The target is an archaeal protein of the DUF1802 family, or possibly one domain of it. Its binding site lies mainly on a helical stretch near the start of the chain and the strand and loop that follow.

Target sequence: MKNEALLPIWIEAANAVKKIAVNAVIIRDEPGDLRLKNQRGRPFCQVRIQRSHVGVYFLPIYYHPHLLLPEIKPALHGKTTLRFNQKNKSLVEFIAPQVNKILTVMDLY

The binder is a 121-residue nanobody, with the loops CDR1, CDR2 and CDR3 set on a framework.

Starting sequence: QWQLVESGGGLVQAGGSLRLSCTASGFTFEIHAMGWYRQTAGNEREWVAWISSGGSTGYADSVKGRFTISRDNAKNTVYLQMNSLKPEDTAVYYCAAPTYSRVTGLYLLYWGQGTPVTVSS

Predicted complex (target, then binder):
Amino acid sequence: MKNEALLPIWIEAANAVKKIAVNAVIIRDEPGDLRLKNQRGRPFCQVRIQRSHVGVYFLPIYYHPHLLLPEIKPALHGKTTLRFNQKNKSLVEFIAPQVNKILTVMDLY
Amino acid sequence: QWQLVESGGGLVQAGGSLRLSCTASGFTFEIHAMGWYRQTAGNEREWVAWISSGGSTGYADSVKGRFTISRDNAKNTVYLQMNSLKPEDTAVYYCAAPTYSRVTGLYLLYWGQGTPVTVSS
């Protein structure tokens, strides 16, 4: 794990994803590294501690970018990765509604 | 069952030092990261410092250069050496460890009871 100070943020983010995406296939689940696939074997979501942030990657957003919530958009880096640190950790509350929105296209890519 | 017991808090003048201890039981301490947090009245708990199982450390910006976290695996104890204390360091200090609930499949932080620290000006 690259930065254990981010573990509280990672815990909140990972738990939010797991509570909503109950039908996703867990392929890795350890402190600092959660990786999920859809039922077709394609990546769905990753929640990972990086050097300076918690990264939340959503492959469905690449194919359905209109599903990205405006409220979580300030955390976006690139097309599909949200970054959270001590400065913007309040945005983690929008992860659950974000997951709920992308569940509608979970297996459509 | 897990237990975390903090000690070493008290009243100290600004510029002074305190050393907090947290003794753990009920789990394999040497393979767990440990952290220190603090809380003032009416506010959420604030991260202060962490130490990995391998001894790597991290600090909040507000305490860098003044606080040092360390561990003694033989004693199942994590320490917080607090130097150059300021009135804004006044808080209840908690140690914490991450844990996993097999019942819920979710992660959580396990907390000690806290030890109060007061820094007078």
């Amino acid at each position: 794990m690259k930065n254990e100070a981010l573990l509280p943020i990672w815990i909140e983010a990972a738990n939010a994803v797991k509570k909503i995406a109950v039908n996703a296939v867990i392929i890795r689940d350890e402190p600092g590294d959660l990786r999920l696939k859809n039922q077709r074997g394609r990546p769905f979501c990753q929640v990972r501690i990086q050097r300076s942030h918690v990264g939340v990657y959503f492959l469905p957003i690449y194919y359905h970018p209109h599903l990205l919530l405006p409220e979580i958009k300030p955390a976006l880096h690139g097309k599909t990765t949200l970054r959270f640190n001590q400065k913007n950790k309040s945005l983690v509350e929008f992860i659950a509604p974000q997951v709920n929105k992308i569940l509608t296209v979970m297996d459509l890519y | 069952q897990w237990q975390l017991v903090e000690s070493g808090g008290g009243l100290v003048q600004a510029g002074g030092s305190l050393r907090l201890s947290c003794t753990a039981s009920g789990f394999t301490f040497e393979i767990h990261a440990m952290g220190w947090y603090r809380q003032t009245a009416g506010n959420e708990r604030e991260w202060v410092a962490w130490i990995s199982s391998g001894g790597s450390t991290g600090y909040a910006d507000s305490v860098k250069g003044r606080f040092t976290i360390s561990r003694d695996n033989a004693k199942n104890t994590v320490y917080l050496q607090m130097n150059s204390l300021k009135p804004e360091d006044t808080a209840v200090y908690y140690c914490a460890a991450p844990t996993y609930s097999r019942v819920t499949g979710l992660y959580l932080l396990y907390w000690g009871q806290g030890t109060p620290v007061t820094v007078s000006s």

All structures and binding effects described here are predictions, not measurements. Each candidate is made from the current lead, meaning the best design so far, and is compared with it. The starting design is the first lead.

## Candidate 1: G105N/L106E

Would I regret or welcome ordering G105N/L106E?

Result: Probably regret it, since predicted binding gets worse. In the current lead's CDR3, Gly105 makes a backbone hydrogen bond to target Lys18, and Leu106 rests against target Asn15 and Lys19. The candidate cannot be placed reliably on the target. Glutamate might seem a good partner for lysines, but losing leucine's packing may cost more, although the two edits cannot be judged separately.

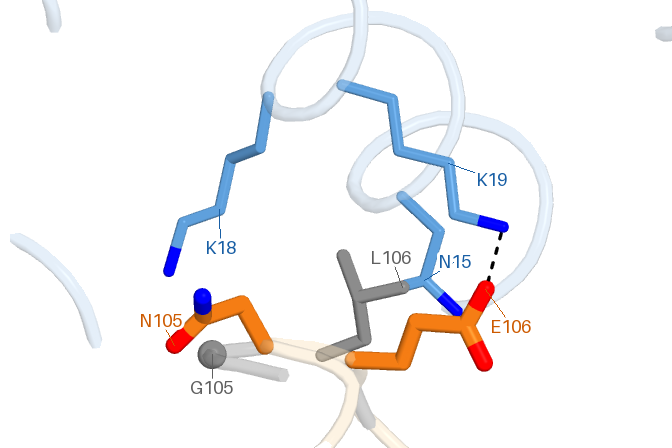
G105N/L106E is shown with old side chains in gray, new ones in orange, and target Asn15, Lys18 and Lys19 in blue. Here and below, any dashes link polar atoms that lie close in one sampled model; some don't hold up in repeat predictions, and the text doesn't count them.

## Candidate 2: Y107F

Can the Y107F variant out-bind the current lead?

Result: No, it is predicted to fall short. Tyr107, in CDR3, touches target Trp10, Ile11, Asp29 and Pro31, with a hydrogen bond to Asp29 and a backbone hydrogen bond to Asn15. Phenylalanine keeps the ring but lacks the hydroxyl, and the complex becomes uncertain. This version of the binder may depend on the bond to target Asp29.

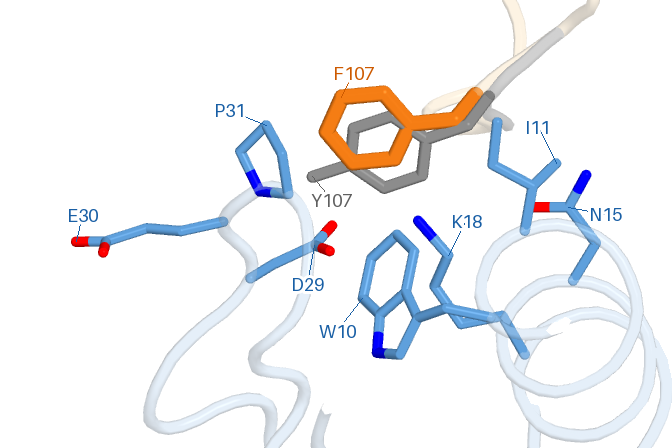
Y107F is shown among target Trp10, Ile11, Asn15, Asp29 and Pro31.

## Candidate 3: W50R/Y107E

Is binding impaired or enhanced by W50R/Y107E?

Result: Impaired, according to the prediction. Trp50, in CDR2, lies against target Glu4 and Ala5, while binder Tyr107 covers the patch around target Trp10. With both aromatics swapped for charged residues, no dependable binding arrangement emerges. Lost ring packing is a plausible cause.

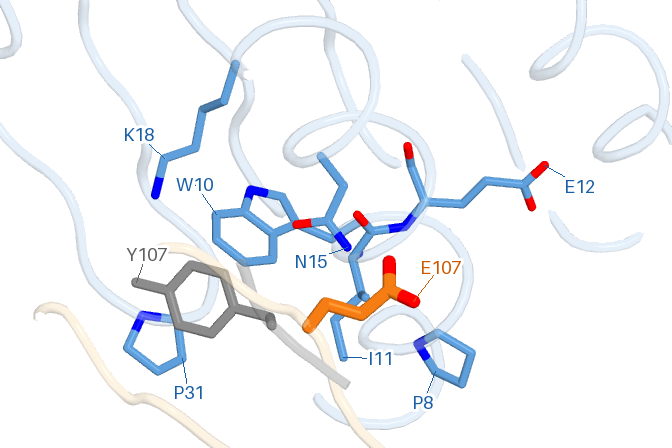
Y107E is laid onto the current lead's pose, near target Trp10, Ile11 and Pro31.

## Candidate 4: P98I

What does P98I do to binding?

Result: It greatly strengthens predicted binding, and this candidate becomes the current lead. Pro98, in CDR3, contacts target Leu7, whereas isoleucine reaches both Leu7 and Ile11. The binder also shifts: its framework Glu44 gains a salt bridge to target Lys89, and its Trp50 leaves target Ala5. A branched hydrocarbon probably fits this nonpolar helix face better, and releasing proline's backbone constraint may help too.

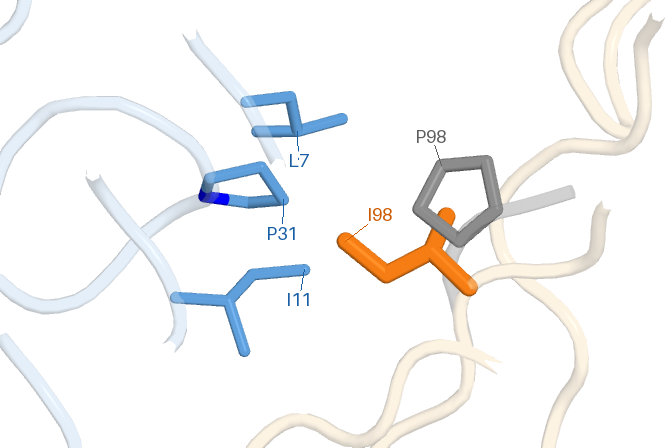
P98I is shown beside target Leu7, Ile11 and Pro31.

## Candidate 5: L109Q

Is L109Q expected to enhance or reduce affinity?

Result: It is expected to reduce it sharply. Leu109, in CDR3, sits against target Pro8. Glutamine touches both Pro8 and Ile11 of the target, but framework Tyr37 loses its own contact with Pro8, and the salt bridge to target Lys89 disappears. A polar amide probably suits this nonpolar surface poorly, even when it reaches more of it.

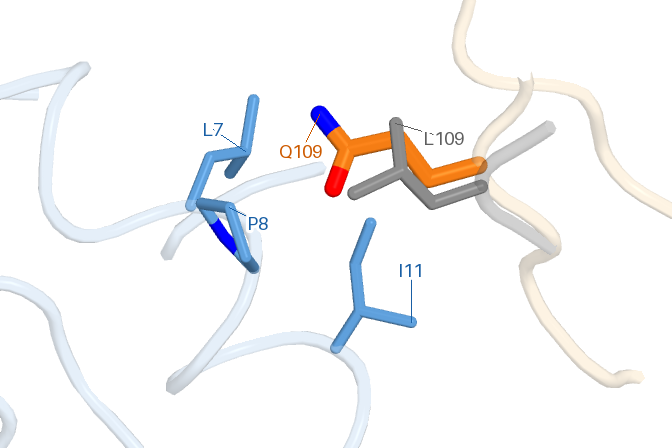
L109Q is shown beside target Leu7, Pro8 and Ile11.

## Candidate 6: I98L

Is I98L an order I would regret or welcome?

Result: Neither, as predicted binding is about the same, and the current lead keeps Ile98. Leucine retains the contacts with target Leu7 and Ile11 and adds Pro31 without clear benefit. The position seems to accept either shape of large aliphatic side chain.

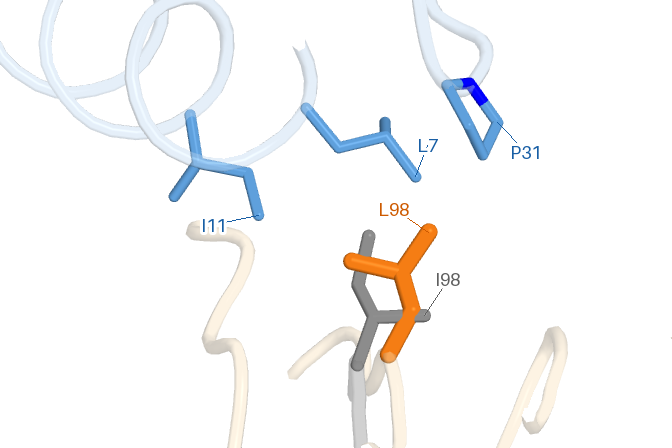
I98L is shown with target Leu7, Ile11 and Pro31.

## Candidate 7: L106I

Can the L106I variant out-bind the current lead?

Result: No, its modelled binding falls short. Binder Leu106 lies along target Asn15, Lys18 and Lys19, and isoleucine loses the Lys18 contact. Lysine has a long hydrocarbon stem beneath its charge, and leucine, which branches farther from the backbone, may fit against those stems better.

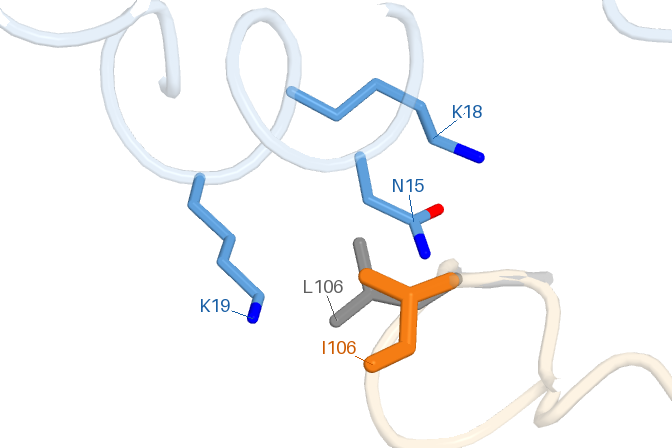
L106I is shown with target Asn15, Lys18 and Lys19.

## Candidate 8: I98D/Y107F

Does I98D/Y107F impair or enhance binding?

Result: It severely impairs predicted binding, leaving no trustworthy model of the complex. Aspartate would bring a charge to target Leu7 and Ile11, where Ile98 provides nonpolar contact. Phenylalanine drops the hydroxyl of Tyr107, a residue that now hydrogen-bonds to target Asp29 and to the backbone of Asp29 and Glu30. Burying a charge is usually costly, but either edit could contribute.

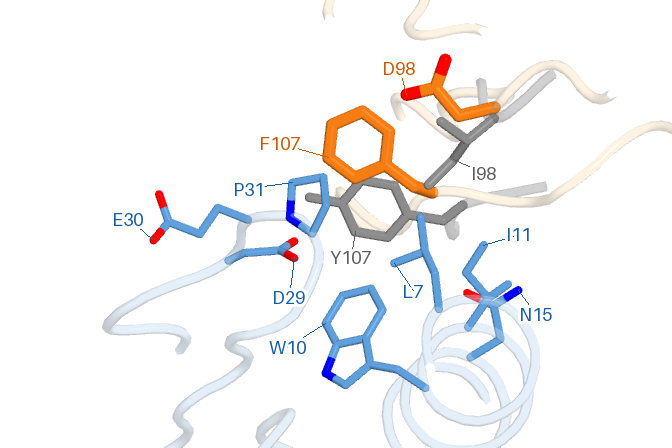
I98D/Y107F is laid onto the current lead's pose, near target Leu7, Trp10, Ile11 and Asp29.

## Candidate 9: I98A/S101N

What does I98A/S101N do to binding?

Result: It weakens computed binding. Alanine only grazes target Leu7 and Ile11, which isoleucine packs against. Position 101, also in CDR3, has no lasting contact with the target as either serine or asparagine. The smaller side chain at 98 is the likelier cause, though it is not tested alone.

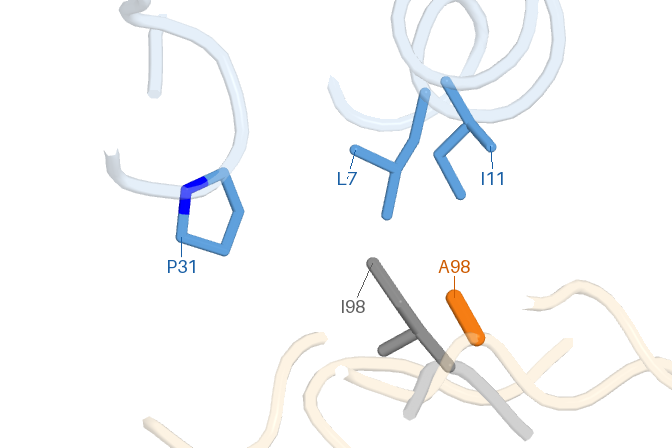
I98A is shown near target Leu7, Ile11 and Pro31.

## Candidate 10: S101N/L109Q

Is S101N/L109Q expected to raise or lower affinity?

Result: It is expected to lower it. Gln109 again touches target Pro8 and Ile11, where leucine touches Pro8, and binder Asn101 makes no stable contact. The loss fits a preference for a nonpolar residue at 109. The contacts do not explain why it is milder than with L109Q alone.

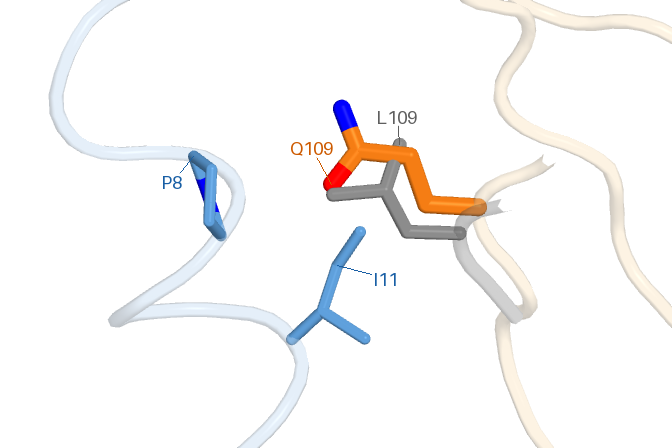
L109Q is shown against target Pro8 and Ile11.

## Candidate 11: L106D

Would I be glad or sorry to have ordered L106D?

Result: Probably sorry, because predicted binding gets far worse. Leu106 packs along target Asn15, Lys18 and Lys19, and with aspartate there the binder finds no convincing placement. Nearby lysines do not guarantee that an acid will help: this short, charged side chain probably cannot replace leucine's contact with their stems.

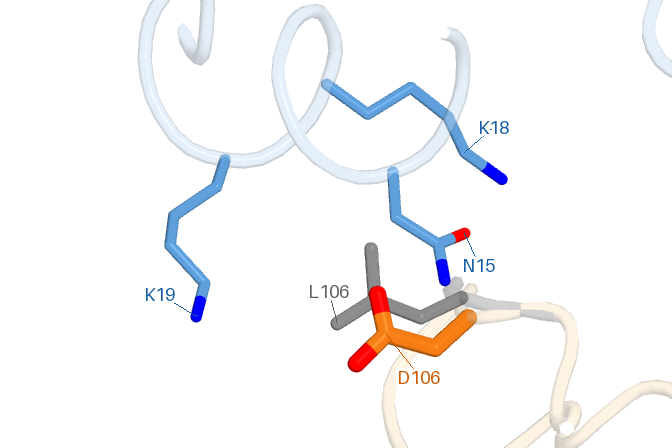
L106D is shown near target Asn15, Lys18 and Lys19.

## Candidate 12: Y107E/L109E

Can the Y107E/L109E variant out-bind the current lead?

Result: No, it is predicted to fall far short. The edits remove the ring that lies on target Trp10, Ile11, Glu30 and Pro31, along with the leucine on target Pro8. The new contacts are uncertain, but both glutamates would face largely nonpolar surface, and Glu107 might also be repelled by target Asp29 and Glu30.

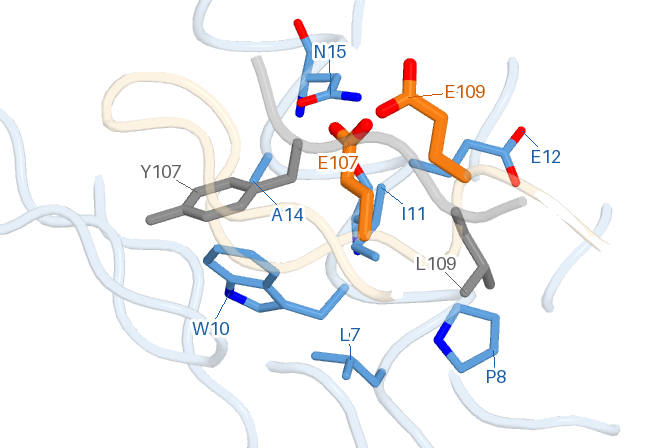
Y107E/L109E is laid onto the current lead's pose, near target Pro8, Trp10 and Ile11.

## Candidate 13: S101D/Y107F

Is binding impaired or enhanced by S101D/Y107F?

Result: Enhanced in the prediction, so both edits enter the current lead. Phe107 contacts target Trp10, Asp29, Glu30 and Pro31 and keeps the backbone bond to Asn15, but loses Ile11 and tyrosine's other hydrogen bonds. Elsewhere, binder Tyr37 gains a hydrogen bond to the backbone of target Glu4, and binder Trp111 meets target Pro8.

Since Y107F alone sets the starting design back, its effect may depend on the rest of the binder. Asp101 could help indirectly, but it has no persistent target contact to show how.

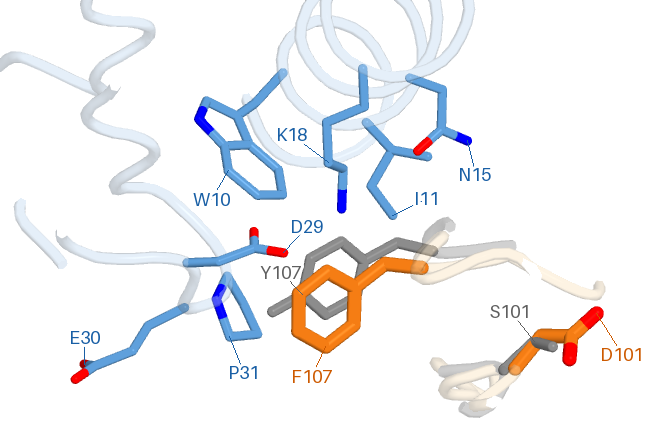
S101D/Y107F is shown with target Trp10, Asn15, Asp29, Glu30 and Pro31.

## Candidate 14: L106H

What does L106H do to binding?

Result: It greatly weakens predicted binding. Histidine keeps leucine's contacts with target Asn15 and Lys18 but loses Lys19, while binder Phe107 picks up target Ile11. A flat, polar ring probably matches the lysine stems less well than leucine does.

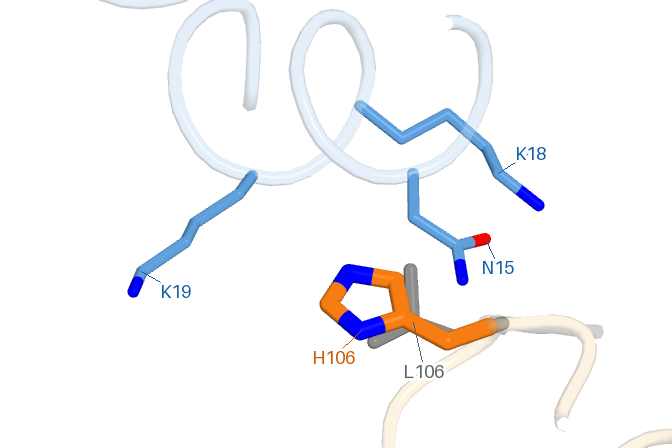
L106H is shown beside target Asn15, Lys18 and Lys19.

## Candidate 15: I98S/L106I

Is I98S/L106I expected to enhance or reduce affinity?

Result: A large reduction is expected, and the binder's position becomes uncertain. Serine is small and polar, so it probably cannot cover target Leu7 and Ile11 as Ile98 does. L106I, unfavorable by itself in candidate 7, may add to the damage at the target lysines.

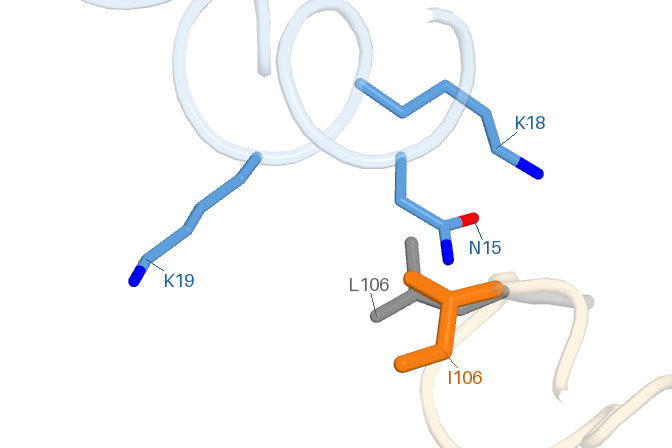
L106I is shown near target Asn15, Lys18 and Lys19.

## Candidate 16: H32L/G105R

Would I regret or welcome ordering H32L/G105R?

Result: Probably welcome it, since predicted binding improves, and both edits are carried forward. Arg105 keeps glycine's backbone bond to target Lys18 and reaches target Ile26, plausibly using its long hydrocarbon stem. In CDR1, His32 touches target Pro31, but leucine makes no lasting contact. Binder Phe107 also gains target Ile11. The added packing may explain the gain, though neither edit is isolated.

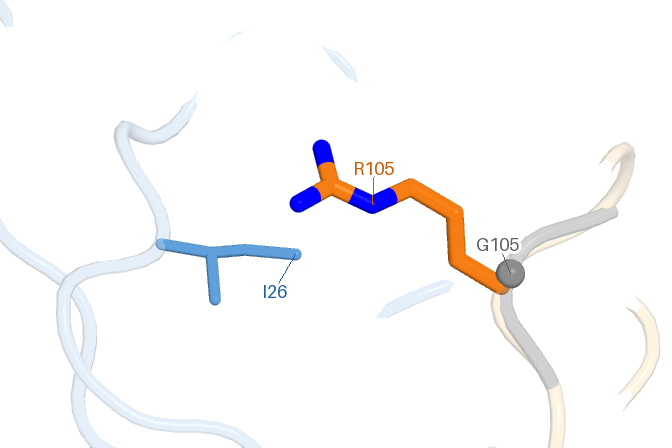
G105R is shown beside target Ile26.

## Candidate 17: R105G/L109M

Can the R105G/L109M variant out-bind the current lead?

Result: No, its computed binding falls short. Gly105 retains the backbone bond to target Lys18 but gives up Ile26, while Met109 touches target Pro8 and Ile11 just as leucine now does. This is consistent with a useful role for Arg105, although methionine could carry its own cost.

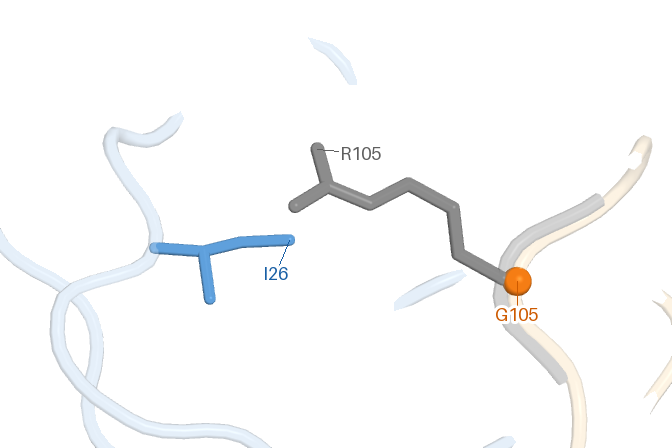
R105G is shown beside target Ile26.

## Candidate 18: F107Y/L108G

Does F107Y/L108G impair or enhance binding?

Result: It enhances predicted binding, and the candidate becomes the current lead. Tyr107 keeps all of phenylalanine's contacts and restores the hydrogen bond to target Asp29. Next to it in CDR3, Leu108 has no consistent target contact, whereas glycine just brushes target Ile11. The hydroxyl, a more flexible loop, or both may be responsible.

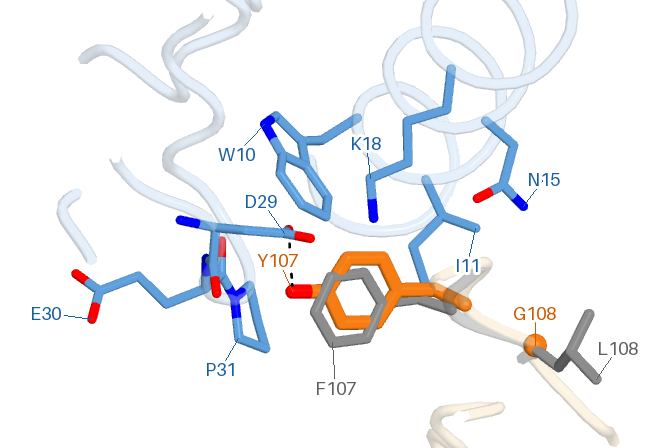
F107Y/L108G is shown among target Trp10, Ile11, Asn15, Asp29 and Pro31.

## What does this target want from a binder?

Candidate 18 is the best design overall and is predicted to bind far better than the start. It carries H32L/P98I/S101D/G105R/L108G.

Final sequence: QWQLVESGGGLVQAGGSLRLSCTASGFTFEILAMGWYRQTAGNEREWVAWISSGGSTGYADSVKGRFTISRDNAKNTVYLQMNSLKPEDTAVYYCAAITYDRVTRLYGLYWGQGTPVTVSS

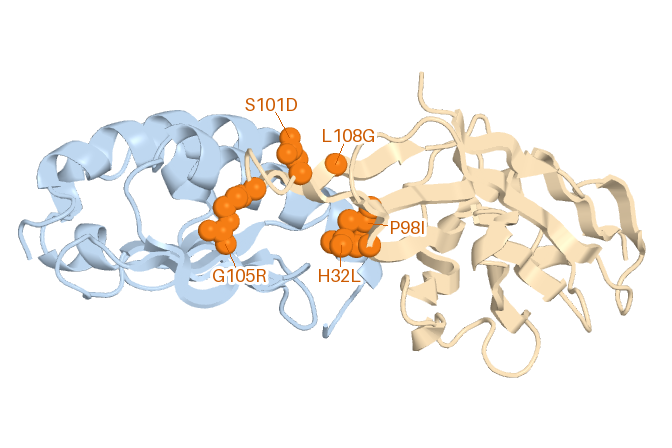
The final complex is shown with the target in pale blue, the binder in pale orange, and side chains that differ from the start as orange spheres.

The predictions favor a CDR3 that lays nonpolar side chains along the target's helical surface. Binder position 98 does best with isoleucine or leucine against target Leu7, and position 109 with leucine against target Pro8 and Ile11. Position 106 appears particular about shape, with leucine on target Asn15, Lys18 and Lys19 outranking even isoleucine.

At binder position 107, they favor an aromatic ring over target Trp10 and Pro31. Tyrosine adds a hydrogen bond to target Asp29, though phenylalanine serves in some backgrounds. Arginine at 105 appears useful for reaching target Ile26 while keeping the backbone bond to Lys18. Like Arg105, binder Leu32, Asp101 and Gly108 arrive in paired edits, so their individual worth is unknown.

Outside CDR3, the modelled interface rests on binder Tyr37, Trp47 and Trp50, which together cover target Glu4, Ala5, Leu7 and Pro8. Binder Glu44 touches target Gln86 and forms a salt bridge with Lys89.

The predictions argue against proline or small, polar or charged residues at binder position 98, acids or histidine at 106, glutamate at 107, and glutamine or glutamate at 109. Even beside target Lys18 and Lys19, they favor well-fitted nonpolar packing over an opposite charge.